Nanobody substitutions against a plant phosducin domain-containing protein

The target is a phosducin domain-containing protein from Embryophyta, possibly a single domain of it: MREATRVVRFGSVVPISGSDFVREVSQAPADVWVVVLLYKDGIQECGILLGCLEELARRYPATKFVKIISTDCIPNYPDRNLPTVLVYNNSAVKATYLGLHQFGLRKCTPEAVALALCQSDPVLT

The starting nanobody, numbered sequentially rather than by an antibody scheme: QVQLQESGGGLVQPGGSLRLSCAASGTLVSRRVLGWYRQAPGKERELVASILTARAINYAESVEGRFTISRDNVKNTLYLQMNSLKPEDTAMYYCRDILLDSWGQGTQVTVSS

Folding the sequences together gives this model.
Amino acid sequence: MREATRVVRFGSVVPISGSDFVREVSQAPADVWVVVLLYKDGIQECGILLGCLEELARRYPATKFVKIISTDCIPNYPDRNLPTVLVYNNSAVKATYLGLHQFGLRKCTPEAVALALCQSDPVLT
Amino acid sequence: QVQLQESGGGLVQPGGSLRLSCAASGTLVSRRVLGWYRQAPGKERELVASILTARAINYAESVEGRFTISRDNVKNTLYLQMNSLKPEDTAMYYCRDILLDSWGQGTQVTVSS
Repeated sequence: MREATRVVRFGSVVPISGSDFVREVSQAPADVWVVVLLYKDGIQECGILLGCLEELARRYPATKFVKIISTDCIPNYPDRNLPTVLVYNNSAVKATYLGLHQFGLRKCTPEAVALALCQSDPVLT
Repeated sequence: QVQLQESGGGLVQPGGSLRLSCAASGTLVSRRVLGWYRQAPGKERELVASILTARAINYAESVEGRFTISRDNVKNTLYLQMNSLKPEDTAMYYCRDILLDSWGQGTQVTVSS
């Protein structure tokens, strides 16, 4: 394996539209992990998770973080499932997290989110 | 390349049932966000049902309680069970990988009154 050069590619949670999804997520390079937040404004738990993801995006700039209004991503997506996180790589969903509780029963922190995201895959490397 | 092939459409009386199938190749149905869309003549395609996980299934209001989306990971196939069919369900039905913007060719469902 080639020695990995640190690559500073991203650094924030980028808002995208439904029309951007294929370009920004599905067609991301094969060596890029994409964390997709489905959200809506006004849902407190979405704001909590977004705050954690913004910190992780800053810490791990080689990972692509995007946010999309849930119904722009999946028509009629129910608010009950929000926040939802999709982990994408190689044009495939590698993991799905429904609800803030997936990231911690008592407190959602950037560290708890990072642990959950990296449970099975090298999402934050 | 992701390829989706629908089957199971046909002519049915009001109140009847059909099961649509969408066979996938080039991908696993378990790794996709899949849905069924329909298009009646002169109308835009509309989402009928989507499945993200077994616990994240969404239906259009017009079909909730009558239609059931599911997938069979062994057969690599997405299904739409349609019960209590109505004339307004008449449409071309399409399987879609929602997030890759990949569509099948469609299967016609006609509910005659």

All structures and effects described here are computed, not measured by experiment.

For S50Y, in CDR2, predicted binding is lower than for the starting design. The serine only grazes target I74, while the tyrosine lies against I74 and Y77 in a target loop. However, binder V33 loses its contact with I74, and binder L99 its backbone hydrogen bond to target S26. The new contact may come at its neighbours' expense, and the start remains the working design.

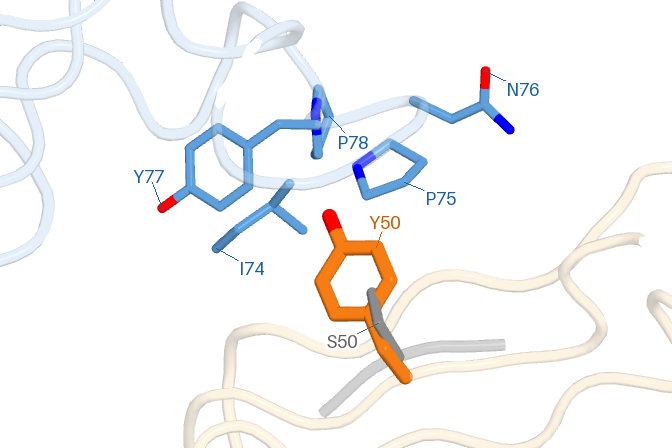
S50Y beside target I74, P75, Y77 and P78, with the old side chain gray, the new one orange and target residues blue. Dashes in these pictures mark polar contacts in a single prediction; some don't hold up in repeat predictions, and the text doesn't count them.

L99G, in CDR3, is predicted to stabilize the complex greatly, and becomes the working design. The leucine rests against target F21, C73 and Y88. Glycine gives those contacts up but keeps the backbone hydrogen bond to S26, while binder I98 now reaches target F21 and binder D101 reaches V22. Removing the side chain probably lets the whole loop settle against the helix carrying F21 and V22.

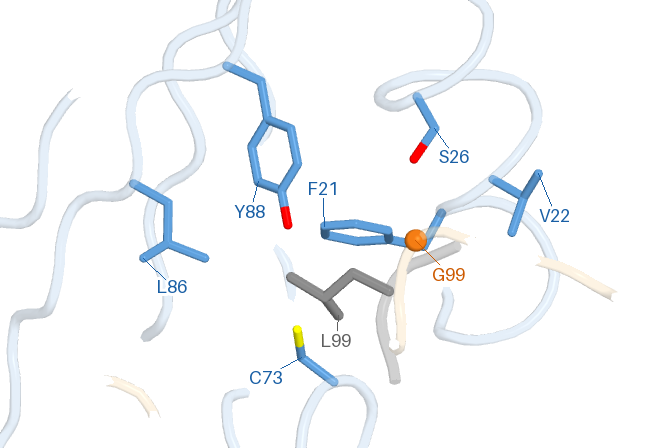
L99G with target F21, V22, S26, C73 and Y88.

The variant with S50G and A56G is probably much looser than the working design. Position 50 loses its light touch on target I74, and position 56 keeps only a trace of its contact with target L98. Binder I98 gains I74, but L52 leaves target Y77 and D101 leaves V22. The glycines remove packing surface and may make CDR2 too flexible, though their effects cannot be separated.

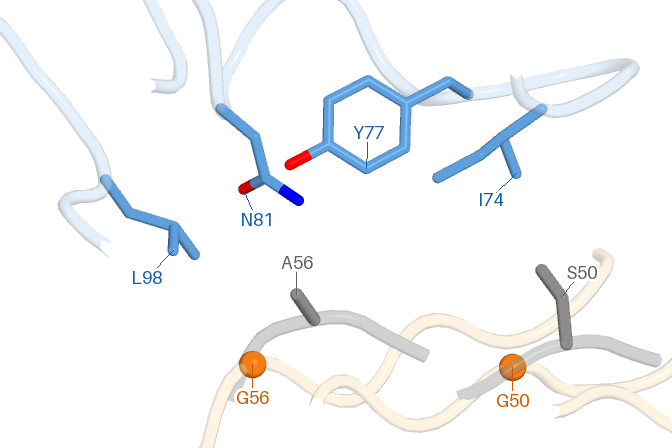
S50G and A56G with target I74, Y77, N81 and L98.

With V33S and N58Y, the binder is expected to bind far less tightly, and it can no longer be placed reliably on the target. In the working design, CDR1's V33 sits at the edge of a hydrophobic patch formed by target I74, L86, Y88 and V93. N58, in CDR2, lies against target N76 and P78 and hydrogen-bonds to the backbone of P75 and N76. Serine may be too polar for the patch, or tyrosine unable to replace the amide's bonds.

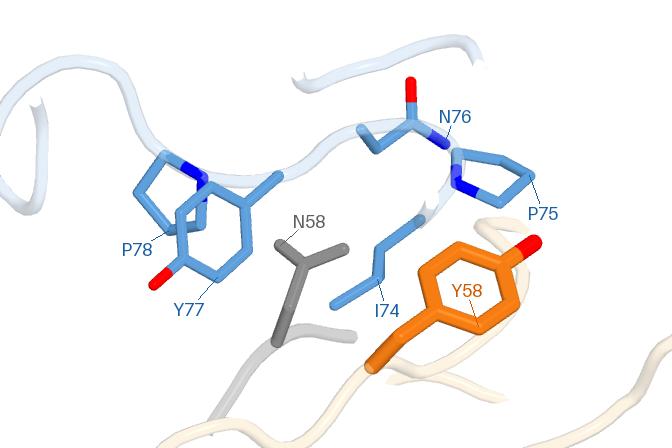
N58Y beside target I74, P75, N76, Y77 and P78.

For R32Y with L52S, predicted binding is much lower, again without a trustworthy binding position. The pair removes the CDR1 arginine that hydrogen-bonds to the backbone of target S91 and the CDR2 leucine that rests on target Y77. Losing either the polar anchor or the hydrophobic contact could be responsible.

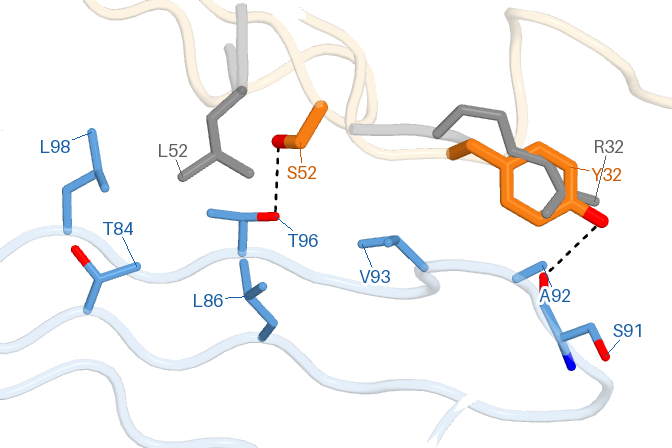
R32Y and L52S with target L86, S91, V93 and T96.

S50F leaves the predicted stability of the complex about unchanged, and is not adopted. Where serine brushes target I74, phenylalanine covers I74, Y77 and P78, yet the extra contact brings no clear gain. It fares better than tyrosine did, but L99G has entered since then, so the difference cannot be assigned to the hydroxyl.

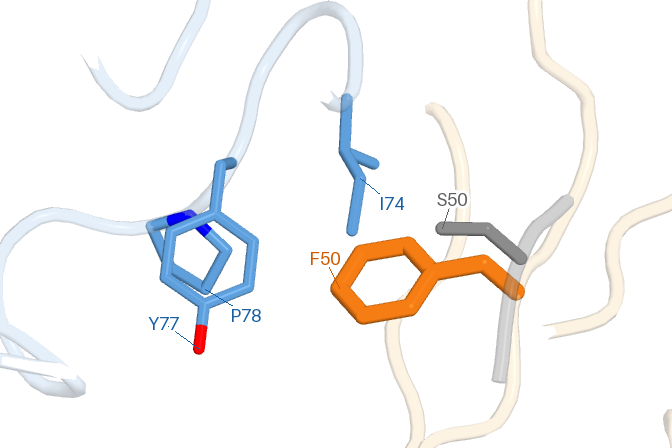
S50F with target I74, Y77 and P78.

R31V with G99T is probably far looser than the working design, and its placement on the target is uncertain. Both original residues bind through their main chains, R31 in CDR1 to the backbone of target V93 and G99 to target S26. Valine and threonine branch close to the backbone and could disturb either bond. A penalty at 99 would fit the earlier gain from removing leucine, but is not isolated here.

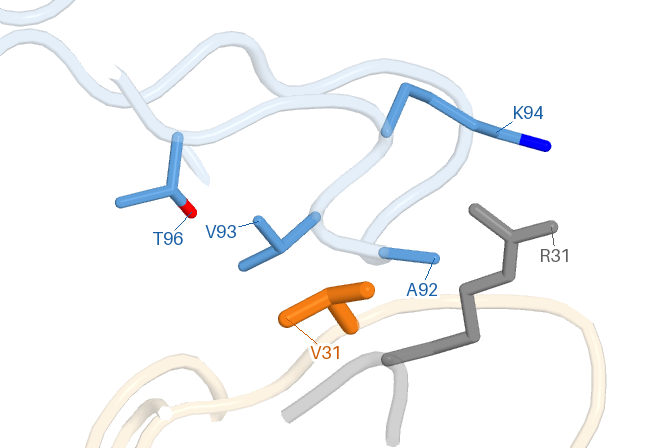
R31V, laid onto the earlier design's pose, with target A92, V93 and K94.

With R31S and L52F, the binder is expected to bind much less tightly. Serine keeps the backbone hydrogen bond to target V93, and phenylalanine extends the leucine's contact with Y77 to I74 and L86. These contacts do not explain the loss. The ring may fit awkwardly, or the arginine side chain may matter in a way they do not show.

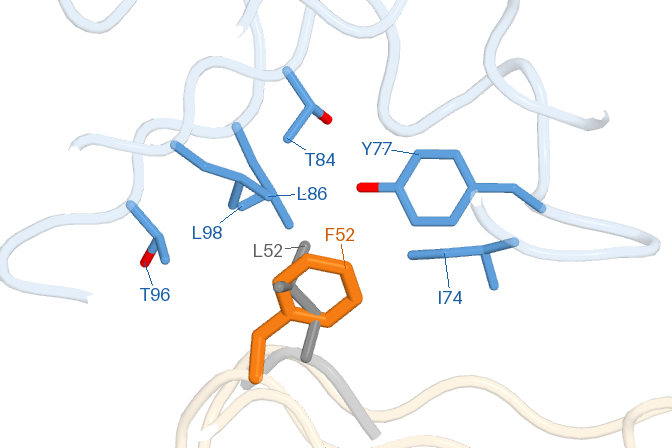
L52F with target I74, Y77, L86 and T96.

For L52I with T53N, predicted binding is higher, and both enter the working design. Isoleucine reaches beyond target Y77 to I74, L86 and T96, spanning the target's loop and strands. Asparagine only skims T96 and L98, whereas threonine sat against T96. Binder R31 gains target A92 and L100 gains S26, while I98 and D101 lose F21 and V22. The isoleucine's fit to this largely hydrophobic surface is a plausible cause, though neither substitution is tried alone.

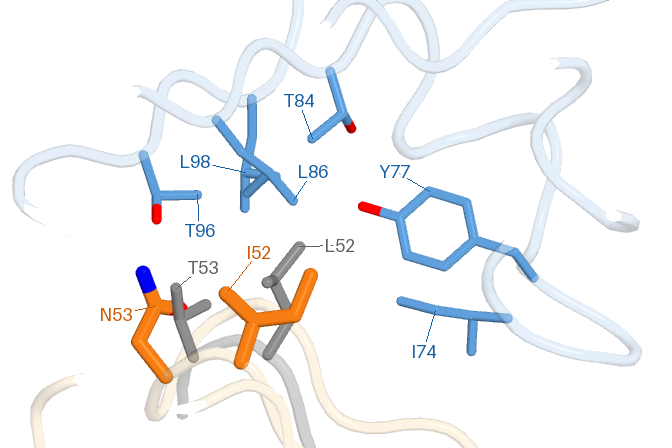
L52I and T53N with target I74, Y77, L86, T96 and L98.

R31D with I98T is predicted to destabilize the complex greatly. Aspartate keeps the contact with target A92 and the backbone bond to V93, and removes a positive charge close to target K94, which would ordinarily help. Threonine, like isoleucine, hardly meets target C73, and binder L100 loses S26. A more polar CDR3 may be the cost, but the contacts leave the size of the drop unexplained.

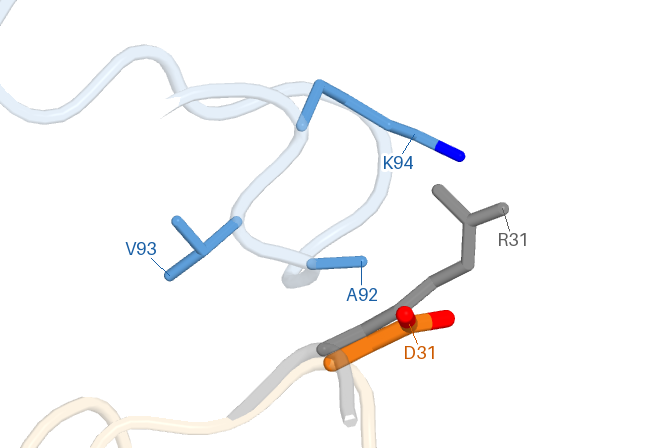
R31D with target A92, V93 and K94.

I52L with G99W is probably much looser than the working design. Tryptophan keeps the S26 bond and lies against target F21 and C73, much as the original leucine did. Meanwhile, L52 only brushes target Y77, L86 and T96, binder V33 loses I74, and N58 loses its hydrogen bonds to the P75 and N76 backbone. Bulk at 99 may push the binder out of position, although the reversion at 52 could contribute.

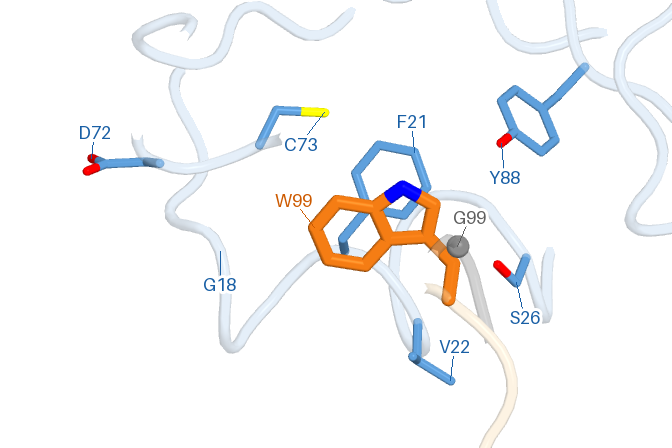
G99W with target F21, V22, S26, C73 and Y88.

With N53R, the binder is expected to bind far less tightly. Asparagine has only slight contact with target T96 and L98, whereas arginine lies along V93 and hydrogen-bonds to the backbone of K94. The added contacts do not account for the loss. A long side chain may be hard to accommodate against this strand, and a positive charge near K94 could add to the penalty.

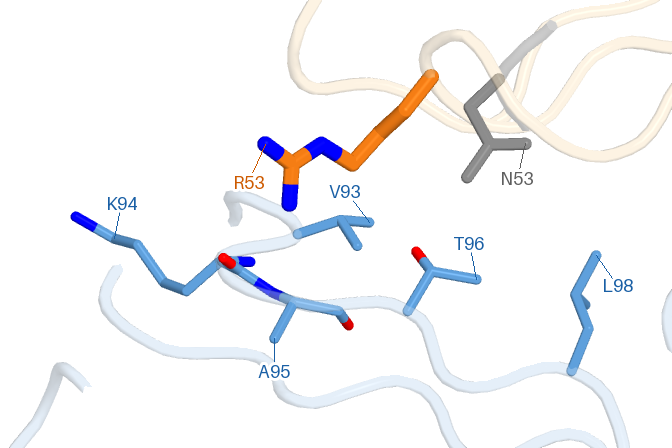
N53R with target V93, K94, T96 and L98.

For I98F, predicted binding is about steady, so isoleucine stays. The isoleucine just reaches target C73, while the ring makes a firmer contact with I74. Binder N58 loses its hydrogen bond to the backbone of target P75, and L100 loses S26, so gains and losses appear to cancel.

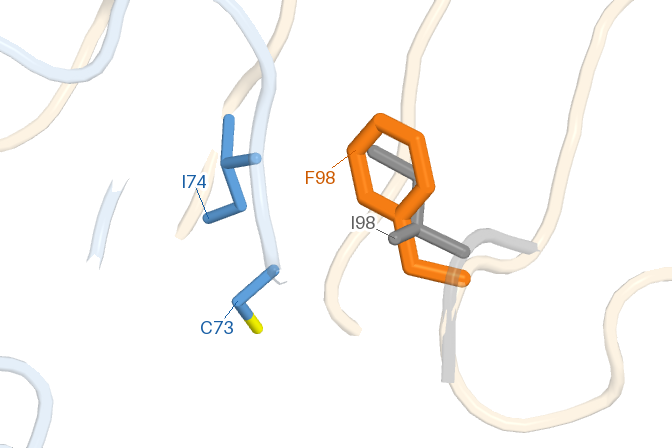
I98F with target C73 and I74.

I57M with D101Y is predicted to stabilize the complex, and the pair joins the working design. In CDR2, I57 grazes target R80, and methionine makes no lasting contact. In CDR3, tyrosine rests against target V22, which aspartate hardly reached. Binder I98 regains target F21, while V33 loses I74 and L100 loses S26. An aromatic ring suits the hydrophobic V22 better than a carboxylate, making D101Y the likelier contributor, though an indirect effect of M57 remains possible.

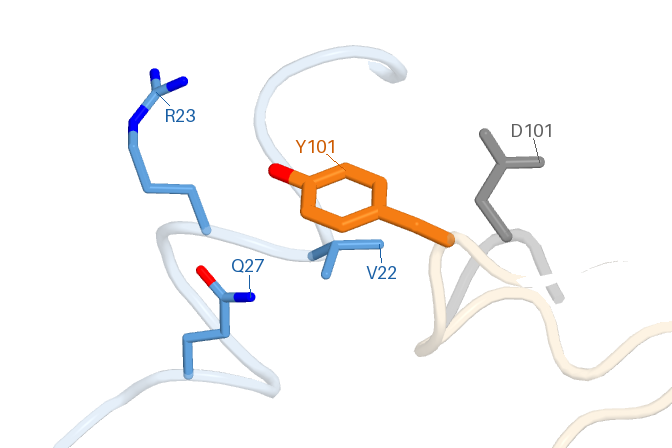
D101Y with target V22, R23 and Q27.

N53Y is probably much looser than the working design. Tyrosine replaces the asparagine's light touch on target T96 and L98 with fuller contact on V93 and T96, but binder A56 comes away from L98. Since a neutral ring and a charged arginine both do badly here, size is the simpler explanation.

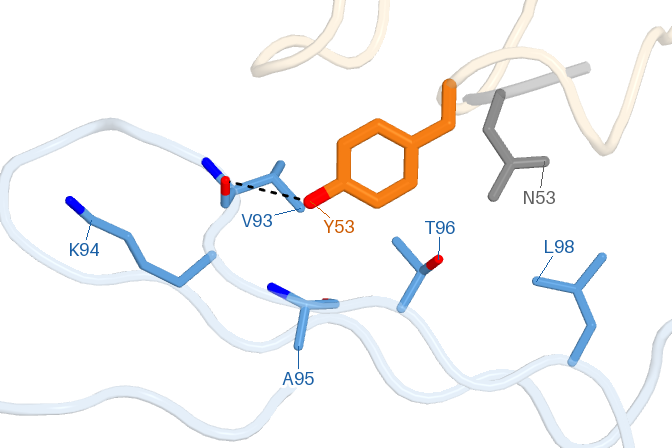
N53Y with target V93, K94, T96 and L98.

With V33N and Y101E, the binder is expected to bind far less tightly, and no dependable binding position emerges. Asparagine puts a polar group where valine borders target I74, L86, Y88 and V93, and glutamate replaces the ring on V22 with a charge. Both variants with a polar residue at 33 lose their placement, which suggests a need for hydrophobicity, but each carries a second substitution.

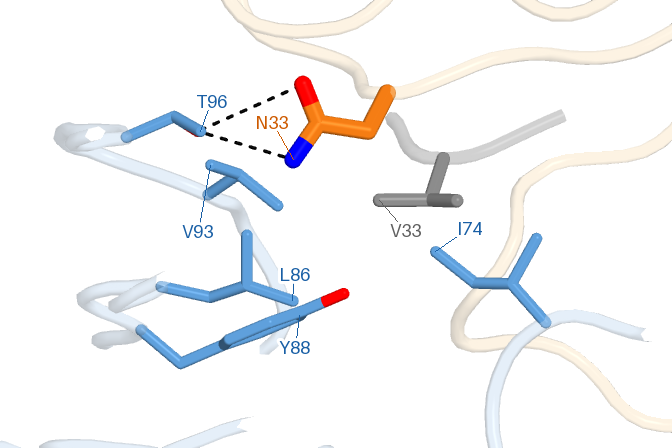
V33N with target I74, L86, Y88 and V93.

For R31V with I98W, predicted binding is much lower, and the arrangement of the complex is again in doubt. R31 had contacted target A92 and bonded to the V93 backbone, while I98 lay against F21 and I74. Tryptophan may be too large for that space. However, both variants containing R31V lose their placement, so valine is also suspect.

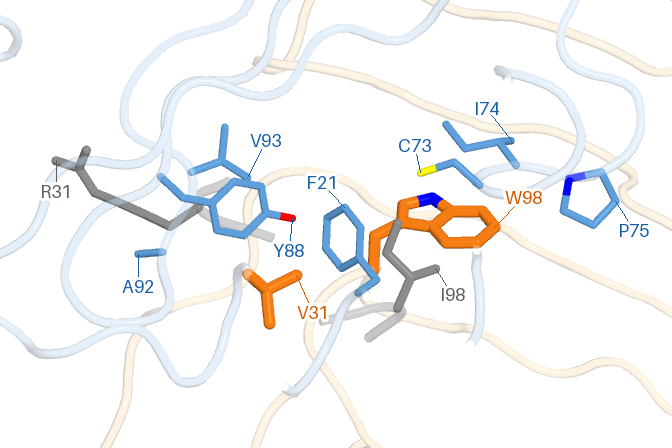
R31V and I98W with target F21, I74, A92 and V93.

L100D with Y101L is predicted to destabilize the complex greatly. Position 100 only grazes target V22 as either residue, and leucine at 101 still rests on V22, so the contacts reveal little. The new charge may be unfavorable beside a hydrophobic residue, or leucine may cover the helix less well than tyrosine.

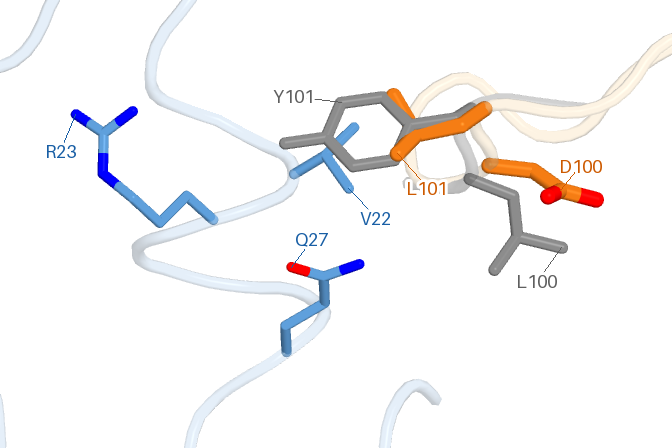
L100D and Y101L with target V22, R23 and Q27.

I98F with Y101D is probably far looser than the working design. Phenylalanine only skims target F21, V22 and C73, giving up the isoleucine's hold on F21 and I74, while aspartate still meets V22. I98F was about neutral earlier, when 101 was also aspartate, so losing tyrosine is a likely cost, although the ring at 98 sits differently here.

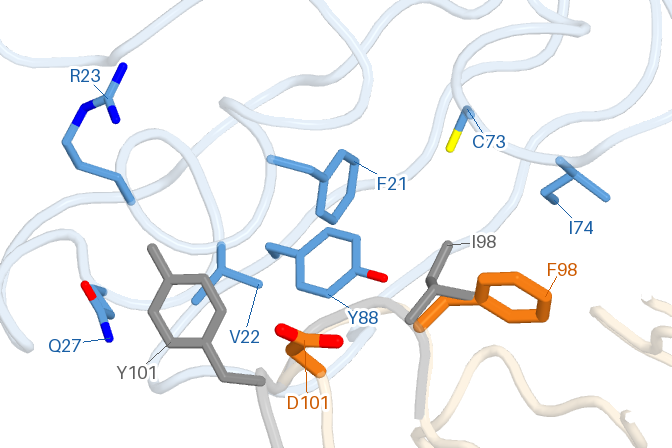
I98F and Y101D with target F21, V22, C73 and I74.

The best design overall carries L52I, T53N, I57M, L99G and D101Y. It is predicted to bind far better than the start, with a confidently modelled interface: QVQLQESGGGLVQPGGSLRLSCAASGTLVSRRVLGWYRQAPGKERELVASIINARAMNYAESVEGRFTISRDNVKNTLYLQMNSLKPEDTAMYYCRDIGLYSWGQGTQVTVSS

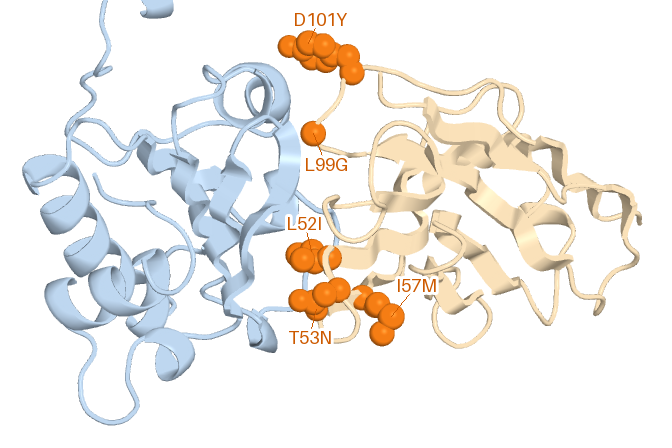
The final complex, with the target pale blue, the binder pale orange and side chains that differ from the start as orange spheres.

The predictions favor a binder that combines hydrophobic contacts with hydrogen bonds to the target's backbone. In CDR3, they favor glycine at 99, the only substitution to give a gain on its own, with its backbone bonded to target S26. It is flanked by isoleucine at 98 against target F21 and I74, leucine at 100, and tyrosine at 101 against V22. In CDR2, they favor isoleucine at 52 across target I74, Y77, L86 and T96, a small residue at 53, alanine at 56 against L98, and asparagine at 58, which bonds to the P75 backbone and touches P78. Framework L47 also rests on target P75 and was never varied. In CDR1, they favor keeping R31 against target A92 and V93 despite nearby K94, R32 bonded to the S91 backbone, and a hydrophobic residue at 33.

The predictions disfavor large side chains at 53 and 99, and show no benefit from aromatic rings at 50. More tentatively, because the evidence comes from paired substitutions, they disfavor polar residues at 33, valine at 31, glycines at 50 and 56, and acidic residues at 100 and 101. Added contact from a bigger side chain is a poor guide on this target, so the contacts of neighbouring binder residues deserve as much attention as those of the substituted one.